The target was a response regulatory domain-containing protein from Croceicoccus, possibly a single domain of it.

Target sequence: MNEAAHRPVQVLVVDDEALVAFDIADQCEAAGYEVIGPALTLNQGLELVAQHTPSLALLDINIRNELVWPLARVLRERSVPTVFISANCRHAEIDNEFTAAACLDKPINWDQVMQTVAPLLGLPYAAD

Starting nanobody, numbered sequentially along the chain: QVQLVESGGGSVQAGGSLRLSCAASGSLSDFFLLGWYRQAPGKQRELVAAIIGQDLKVYADFVKGRFTISRDNAKNTVYLQMNSLKPEDTAVYYCKAKPGLGSPDSGRHLYWGQGTQVTVSS

Co-folded model of the target and the binder:
């Protein structure tokens, strides 16, 4: 048995709306993932990834009047799959720079989030 | 393994105050997230308040300035000061701690206390 198969999936959560961030984190934990965060500021997200490489990232685009792009670029350079969760997914950076990333609309549909996340992690998802 | 032990719960009349404590068996400086959740009968566990990183404090909307989260690193204890208590605050209150993610290998990265009952009577 491979020791890597015993390590939990770690999901980075970054969203400046605190209740949304904690809801995302709590739902991920209920699904059996470990959460890095939640981070409520871009700087918190950058500090977390400086010390850890997550398996996947769930990122809001607007974080306290800053755009998430510096963090998203770090994650892309490390080949970390990224899913944006945003009120506005129409950004040139998504189309031109983060072409492999999914973007899901707020308000959050948890079944849709998990259906998007599970294949990126190589995991099945049962909506029940 | 880190153990979290809550205390300070009890019964109080509406408008009263309680101070919850969560004593940790390890250093609080090792945690990225320290928080309080609550669960009322028939409801899901919900966030009350949290400290993220050094001093970023988060409160649920229902707190409305009535509760204050704090920590004392010398005593390895997290506090929840609850003022102006209402009957709808009746719940079991749980302490939650998440280490920074510098431990790559094995155990849970998430710790919960056993809970302390808070009952607010009208």
């Amino acid at each position: 048995m491979n020791e890597a198969a015993h390590r939990p999936v770690q999901v980075l959560v970054v969203d400046d709306e605190a209740l949304v961030a904690f809801d995302i984190a709590d739902q991920c934990e209920a699904a059996g993932y470990e959460v890095i965060g939640p981070a409520l500021t871009l700087n918190q997200g950058l500090e977390l990834v400086a010390q850890h490489t997550p398996s996947l990232a769930l990122l809001d685009i607007n974080i306290r009047n800053e755009l998430v792009w510096p963090l998203a670029r770090v994650l892309r350079e490390r080949s970390v799959p990224t899913v944006f969760i945003s009120a506005n997914c129409r950004h040139a950076e998504i189309d031109n720079e983060f072409t492999a990333a999914a973007c899901l609309d707020k308000p959050i549909n948890w079944d849709q989030v998990m259906q998007t996340v599970a294949p990126l992690l190589g995991l099945p998802y049962a909506a029940d | 393994q880190v153990q979290l032990v809550e205390s300070g719960g009890g019964s109080v009349q509406a408008g009263g105050s309680l101070r919850l404590s969560c004593a940790a068996s390890g250093s609080l400086s090792d945690f990225f997230l320290l928080g309080w959740y609550r669960q009322a009968p028939g409801k899901q566990r919900e966030l009350v308040a949290a400290i993220i990183g050094q001093d970023l404090k988060v409160y649920a909307d229902f707190v409305k300035g009535r509760f204050t989260i704090s920590r004392d690193n010398a005593k390895n204890t997290v506090y929840l000061q609850m003022n102006s208590l209402k009957p709808e605050d009746t719940a079991v209150y749980y302490c939650k701690a998440k280490p920074g993610l510098g431990s790559p290998d094995s155990g849970r990265h998430l710790y919960w206390g056993q809970g302390t009952q808070v009952t607010v009577s009208s």

All structures and binding outcomes here were computed, not measured.

The first design put alanine in place of Phe32 in the binder's CDR1 and histidine in place of Gly107 in CDR3. Phe32 had rested on target Gly37 and Leu48, while Gly107 grazed target Glu34. With these swaps, the modelled complex seemed far more loosely bound than the starting one. No reliable pose emerged. Removing the ring probably cost hydrophobic contact, though the histidine may have contributed.

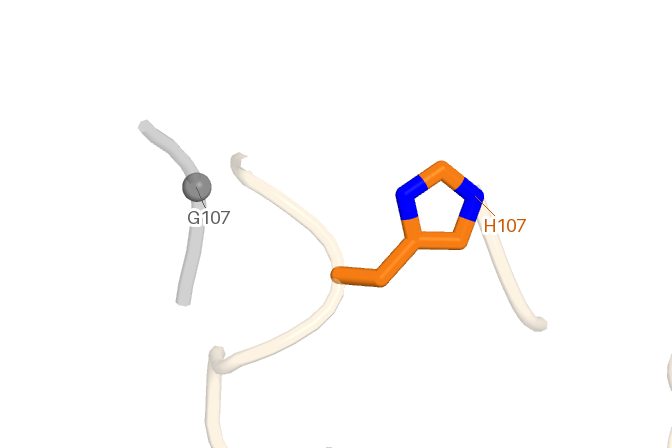
Histidine in place of Gly107, overlaid on the earlier pose with no target residue near enough to draw; close-ups show old side chains in gray, new ones in orange and target residues in blue. The close-ups each come from a single predicted structure, whose polar contacts are dashed; only those that persist from model to model count as bonds in the text.

Next came isoleucine in place of Phe32 and glycine in place of CDR3's Asp105, which had formed a salt bridge with target Arg7. In this variant, predicted binding was much weaker than in the running best, still the starting nanobody. Its placement was uncertain. Isoleucine is hydrophobic but lacks a ring's flat face, and glycine cannot pair with a charge, so either loss could have mattered.

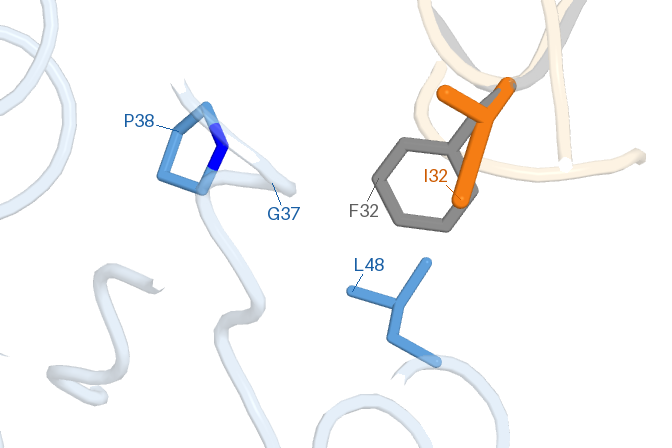
Isoleucine in place of Phe32, overlaid on the earlier pose beside target Gly37, Pro38 and Leu48.

Another design carried serine in place of Gly100 and glutamine in place of Gly107, CDR3 glycines that had brushed target His52 and Glu34, respectively. With both in place, the binder was predicted to roughly match the running best. Neither new side chain held a lasting contact, which probably explained the indifference. The swaps were not kept.

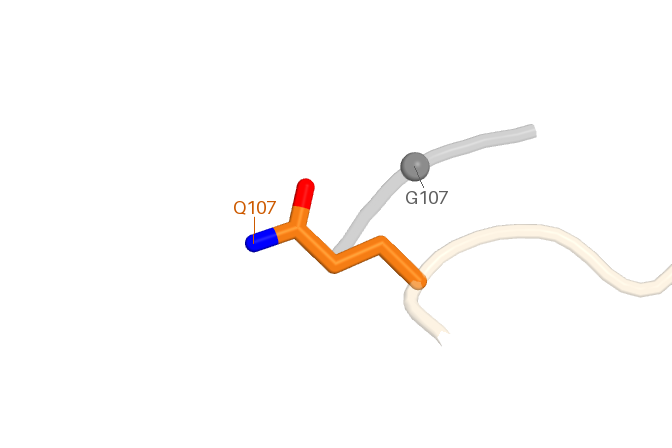
Glutamine in place of Gly107, with no target residue close enough to draw.

Arginine was then put in place of both Phe32 and Ile52. The latter, in CDR2, had lain against target Phe22 and Leu40. The computed outcome was a greatly destabilized complex, with no dependable pose. Both swaps brought charge to largely nonpolar surface, where shedding water would probably be costly.

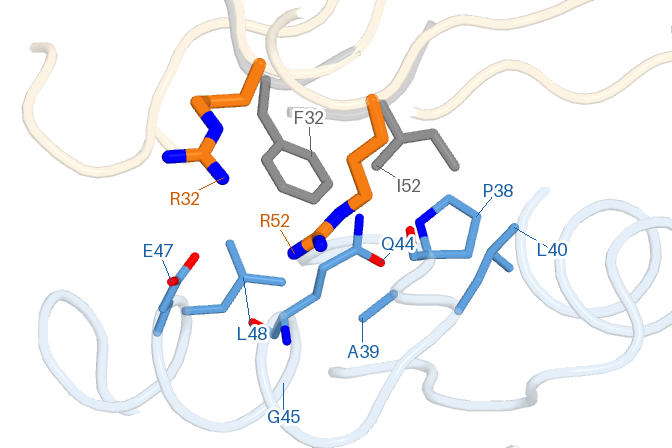
Arginines in place of Phe32 and Ile52, overlaid on the earlier pose near target residues including Pro38, Leu40, Gln44 and Leu48.

Asparagine in place of Ile52 was paired with serine in place of Gly100, changing the residue against target Phe22 and Leu40 and the one near His52. Checked in silico, the pair looked like a major downgrade, and no binding arrangement could be trusted. Since Ser100 had been tolerated earlier, suspicion fell on asparagine, whose polar amide suits an aromatic and aliphatic patch poorly.

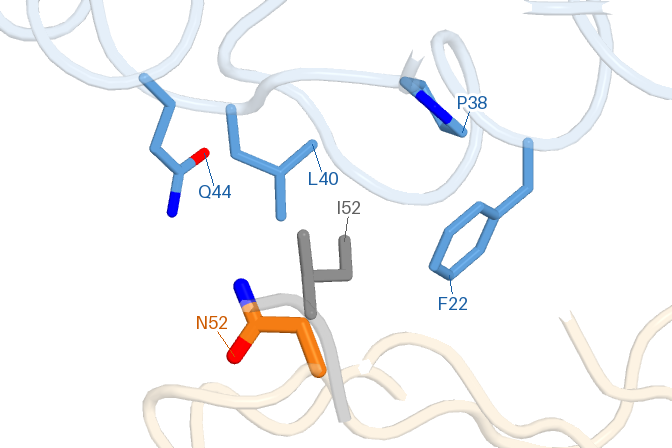
Asparagine in place of Ile52, with target Phe22, Pro38, Leu40 and Gln44.

The following design had proline in place of CDR2's Ala50, which had touched target Phe22, and histidine in place of CDR3's Arg108, which had skimmed Glu34. With these swaps, the predicted complex seemed more loosely bound. The pose was unresolved. Proline may have distorted the backbone beside Phe22, or the lost positive charge may have lessened attraction to the acidic Glu34.

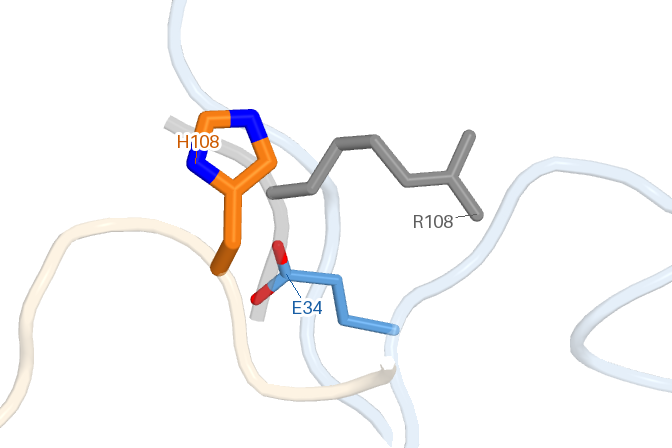
Histidine in place of Arg108, with target Glu34.

Serine in place of Ile52 came with glutamine in place of both Gly100 and Pro104. Ile52 had covered target Phe22 and Leu40, Gly100 had barely reached His52, and Pro104 had no steady partner. In this variant, the modelled bond with the target was far weaker than in the running best. No convincing pose was found. A polar residue at 52 was again a plausible cause, although the CDR3 swaps could not be excluded.

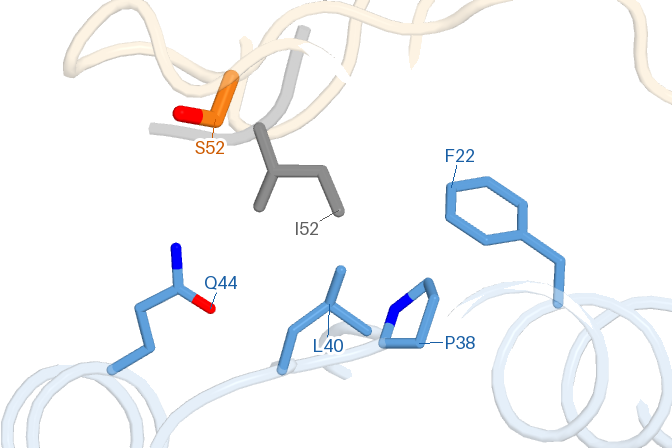
Serine in place of Ile52, overlaid on the earlier pose with target Phe22, Pro38, Leu40 and Gln44.

Within CDR3, arginine was tried in place of Lys98 and glutamine in place of Leu101. Lys98 had formed a salt bridge with target Glu29 and hydrogen bonds to the backbone of Val35 and Gly37; Leu101 had no persistent contact. With these in place, the binder was predicted to fall far short of the running best, and its position was unclear. Arginine preserved the charge, but its broad tip may not have fitted where lysine's compact one did. The glutamine's share was unknown.

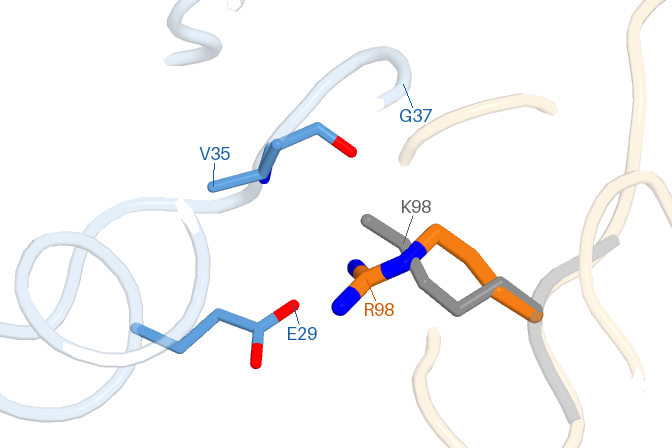
Arginine in place of Lys98, overlaid on the earlier pose with target Glu29, Val35 and Gly37.

Glutamine in place of Leu101 was next combined with asparagine in place of Leu110, a CDR3 residue that had leaned on target Glu29. The predicted outcome was severe destabilization, without a credible pose. Both swaps exchanged leucine for a polar amide, perhaps removing cover from the interface or disturbing the loop's own packing.

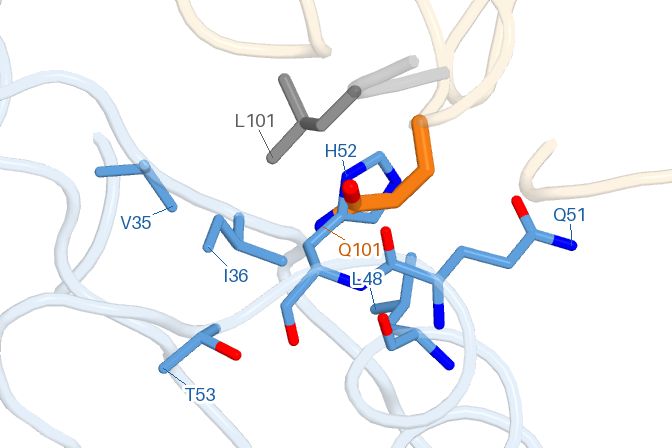
Glutamine in place of Leu101, overlaid on the earlier pose near target residues including Ile36, Leu48, Gln51 and His52.

The next design put leucine in place of Gly100, which had grazed target His52, and proline in place of Gly102, which had made no regular contact. In silico, this looked like a large upgrade, and it became the running best. Leu100 settled against target Glu47 and Gln51, and its backbone hydrogen-bonded to His52. Pro102 lay against His52 too, while binder Phe32 extended its contacts to Pro38, Ala39 and Gln44. Replacing flexible glycines probably both added buried surface and steadied CDR3, though neither swap could be credited alone.

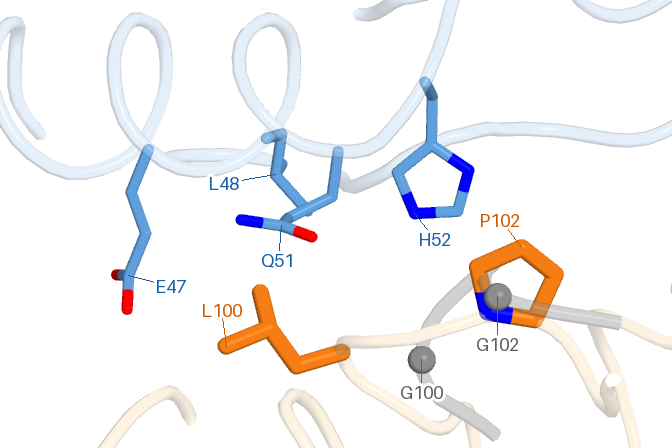
Leucine in place of Gly100 and proline in place of Gly102, with target Glu47, Leu48, Gln51 and His52.

On that background, methionine was put in place of CDR2's Leu56, which had touched target Leu40, and asparagine in place of CDR3's Pro99, which had no stable target contact. With these swaps, the modelled complex seemed less tightly bound. Met56 still met Leu40, and Asn99 found no partner. Binder Leu100 traded target Glu47 for Leu48, and Phe32 lost Ala39 and Gln44. Removing the proline may have loosened the loop, but the methionine was not tested separately.

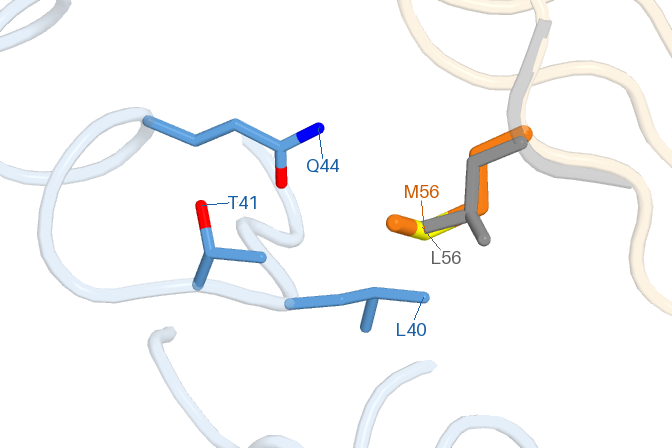
Methionine in place of Leu56, with target Leu40, Thr41 and Gln44.

Phenylalanine in place of Leu56, the neighbour of target Leu40, was then joined by asparagine in place of Leu110, by now only lightly touching Glu29. In this variant, computed binding was far weaker than in the running best. Phe56 reached target Leu40 and Arg64, Asn110 hydrogen-bonded to Glu29, and CDR3 picked up other contacts. Yet binder Phe32 lost Pro38, Ala39 and Gln44, suggesting that the additions came at the expense of a more valuable fit.

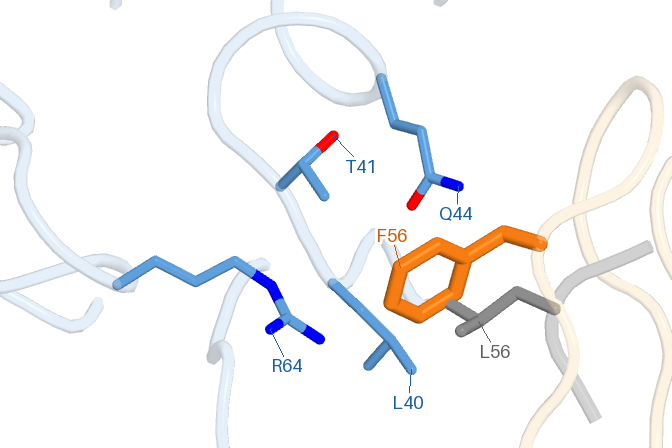
Phenylalanine in place of Leu56, with target Leu40, Thr41, Gln44 and Arg64.

Another design used glutamate in place of Phe32 and aspartate in place of Leu100. Phe32 had spanned target Gly37, Pro38, Ala39, Gln44 and Leu48, while Leu100 had engaged Glu47, Gln51 and His52. With the acids in place, the binder was predicted to underperform the running best badly. Glu32 held no contact, Asp100 scarcely reached His52, and binder Leu101 lost its hold on target Gln51. Carboxylates were probably poor substitutes for hydrophobic packing, especially against an already acidic target.

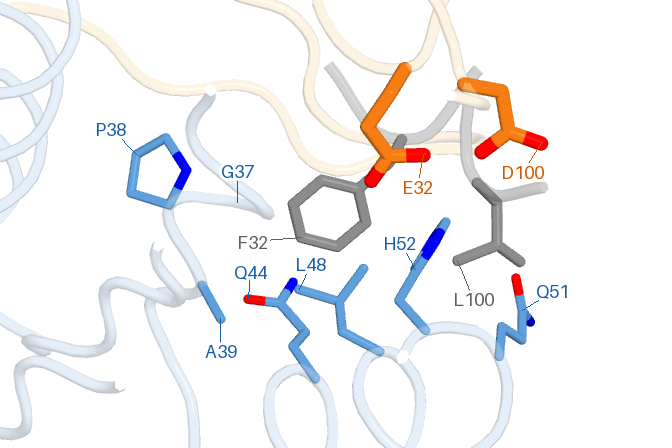
Glutamate in place of Phe32 and aspartate in place of Leu100, with target residues including Gly37, Pro38, Leu48 and His52.

Tyrosine in place of Phe32, on that same patch, came with threonine in place of Lys57, a CDR2 residue without a steady partner. The predicted outcome was a more stable complex, making this the running best. The pose shifted. Tyr32 lay against target Phe22, Gly37 and Pro38 and hydrogen-bonded to Gln44 and the Pro38 backbone. Binder Val58 gained target Leu19, Lys98 packed against Val35, and Leu100 formed a backbone-to-backbone hydrogen bond with Gly37. Binder Leu47 and Ala50 left Phe22, and Leu56 left Leu40. Tyrosine, keeping the ring while adding a hydroxyl, was the likelier contributor, since Thr57 stayed clear of the target.

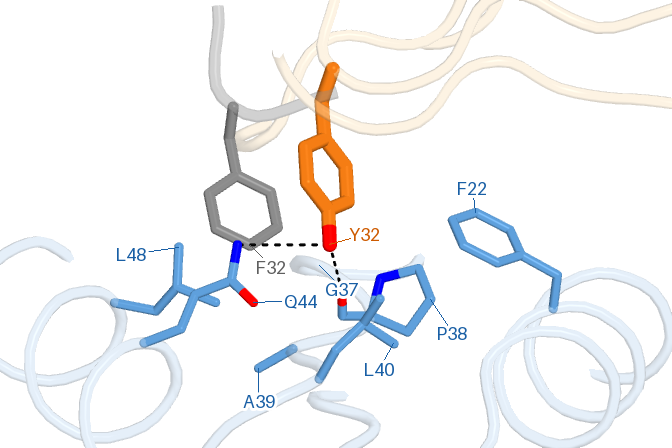
Tyrosine in place of Phe32, with target residues including Phe22, Gly37, Pro38 and Gln44.

Serine was then put in place of Tyr32, the ring on target Phe22, Gly37 and Pro38, and asparagine in place of Leu110, which had rested on Glu29. Checked computationally, the pair looked like a steep downgrade. Ser32 only brushed Phe22 and Gly37. Asn110 hydrogen-bonded to Glu29, but binder Leu100 lost target Leu48 and its backbone bond to Gly37, and Pro102 lost Ile36. A hydroxyl apparently achieved little at 32 without a ring to carry it into position, though the asparagine may also have hurt.

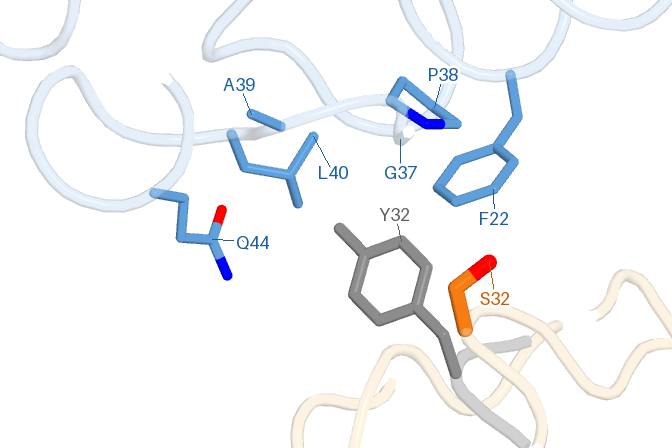
Serine in place of Tyr32, with target residues including Phe22, Gly37, Pro38 and Gln44.

The next design put isoleucine in place of CDR2's Val58, valine in place of Leu101 and tyrosine in place of Leu110. Val58 had touched target Leu19, Leu101 had met Leu48, Gln51 and His52, and Leu110 had met Glu29. With these swaps, the modelled complex seemed more tightly bound, and the design became the running best. Ile58 covered Ala18 as well as Leu19, and Val101 sat against Ile36 and His52. Tyr110 packed against Glu29 and Glu34 and hydrogen-bonded to Glu29 and the Val35 backbone. Binder Pro102 left Ile36 but gained a backbone hydrogen bond to target Gln10, while His109 lost Glu34. Tyrosine's combination of packing and hydrogen bonding plausibly helped, but the gain belonged to the set.

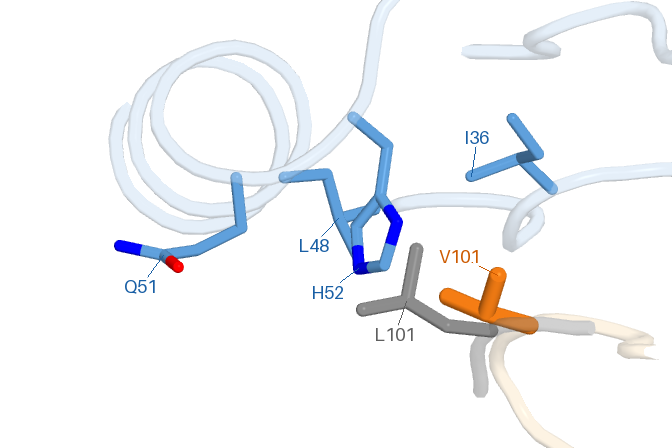
Valine in place of Leu101, with target Ile36, Leu48, Gln51 and His52.

Valine in place of Tyr32 was combined with leucine in place of Lys98 and methionine in place of Pro104. Tyr32 had engaged target Phe22, Gly37, Pro38 and Gln44, Lys98 had bonded to the Val35 and Gly37 backbone, and Pro104 had come to lie on Pro8 and Glu34. In this variant, predicted binding was far weaker than in the running best, and no pose was secure. Valine and leucine could not supply the old side-chain hydrogen bonds, and methionine lacked proline's rigidity; any of these might have been responsible.

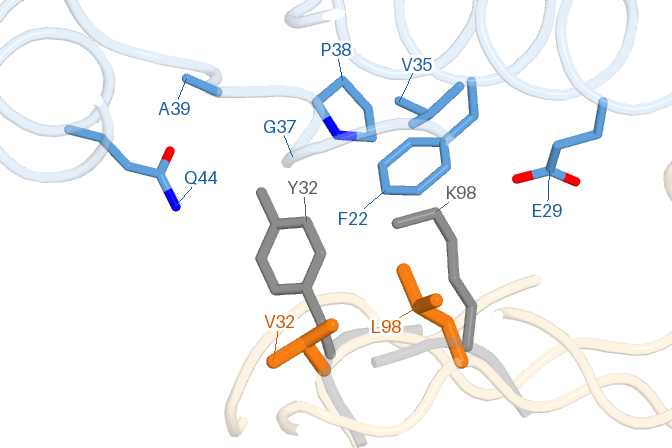
Valine in place of Tyr32 and leucine in place of Lys98, overlaid on the earlier pose with target residues including Phe22, Val35, Gly37 and Pro38.

The best design overall carried Tyr32, Thr57, Ile58, Leu100, Val101, Pro102 and Tyr110. It had a confidently modelled interface and was predicted to bind far better than the starting nanobody.

Its sequence was: QVQLVESGGGSVQAGGSLRLSCAASGSLSDFYLLGWYRQAPGKQRELVAAIIGQDLTIYADFVKGRFTISRDNAKNTVYLQMNSLKPEDTAVYYCKAKPLVPSPDSGRHYYWGQGTQVTVSS

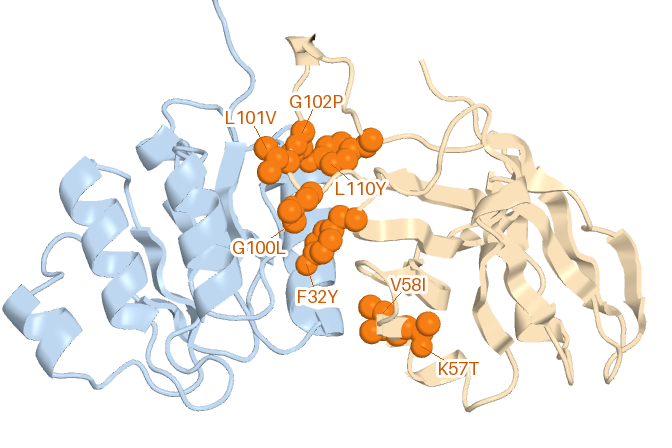
The whole final complex, with the target pale blue, the binder pale orange and side chains that differ from the start as orange spheres.

The predictions favored an aromatic residue at binder position 32, preferably tyrosine, to cover target Phe22 and the Gly37–Pro38 loop while bonding to Gln44. They favored hydrophobic Leu33, Ile52 and Ile58 against the helical face bearing target Ala18, Leu19 and Phe22. The acids on that helix, Asp26 and Glu29, were met by binder Lys96 through salt bridges and by Tyr37 and Tyr110 through hydrogen bonds, although positions 37 and 96 were never varied. Along the target's Glu34–Ile36 strand and nearby surface, the favored CDR3 offered Lys98 for backbone hydrogen bonds, nonpolar Leu100 and Val101 toward Leu48 and His52, and prolines at 102 and 104.

Because every design combined swaps, the cautions remained inferences. The predictions disfavored designs that lost the ring at 32, put polar or charged residues at 52, or replaced Lys98, as well as those with aspartate at 100, glutamine at 101 or asparagine at 110. Added contacts tended to pay only when the aromatic residue at 32 stayed well seated.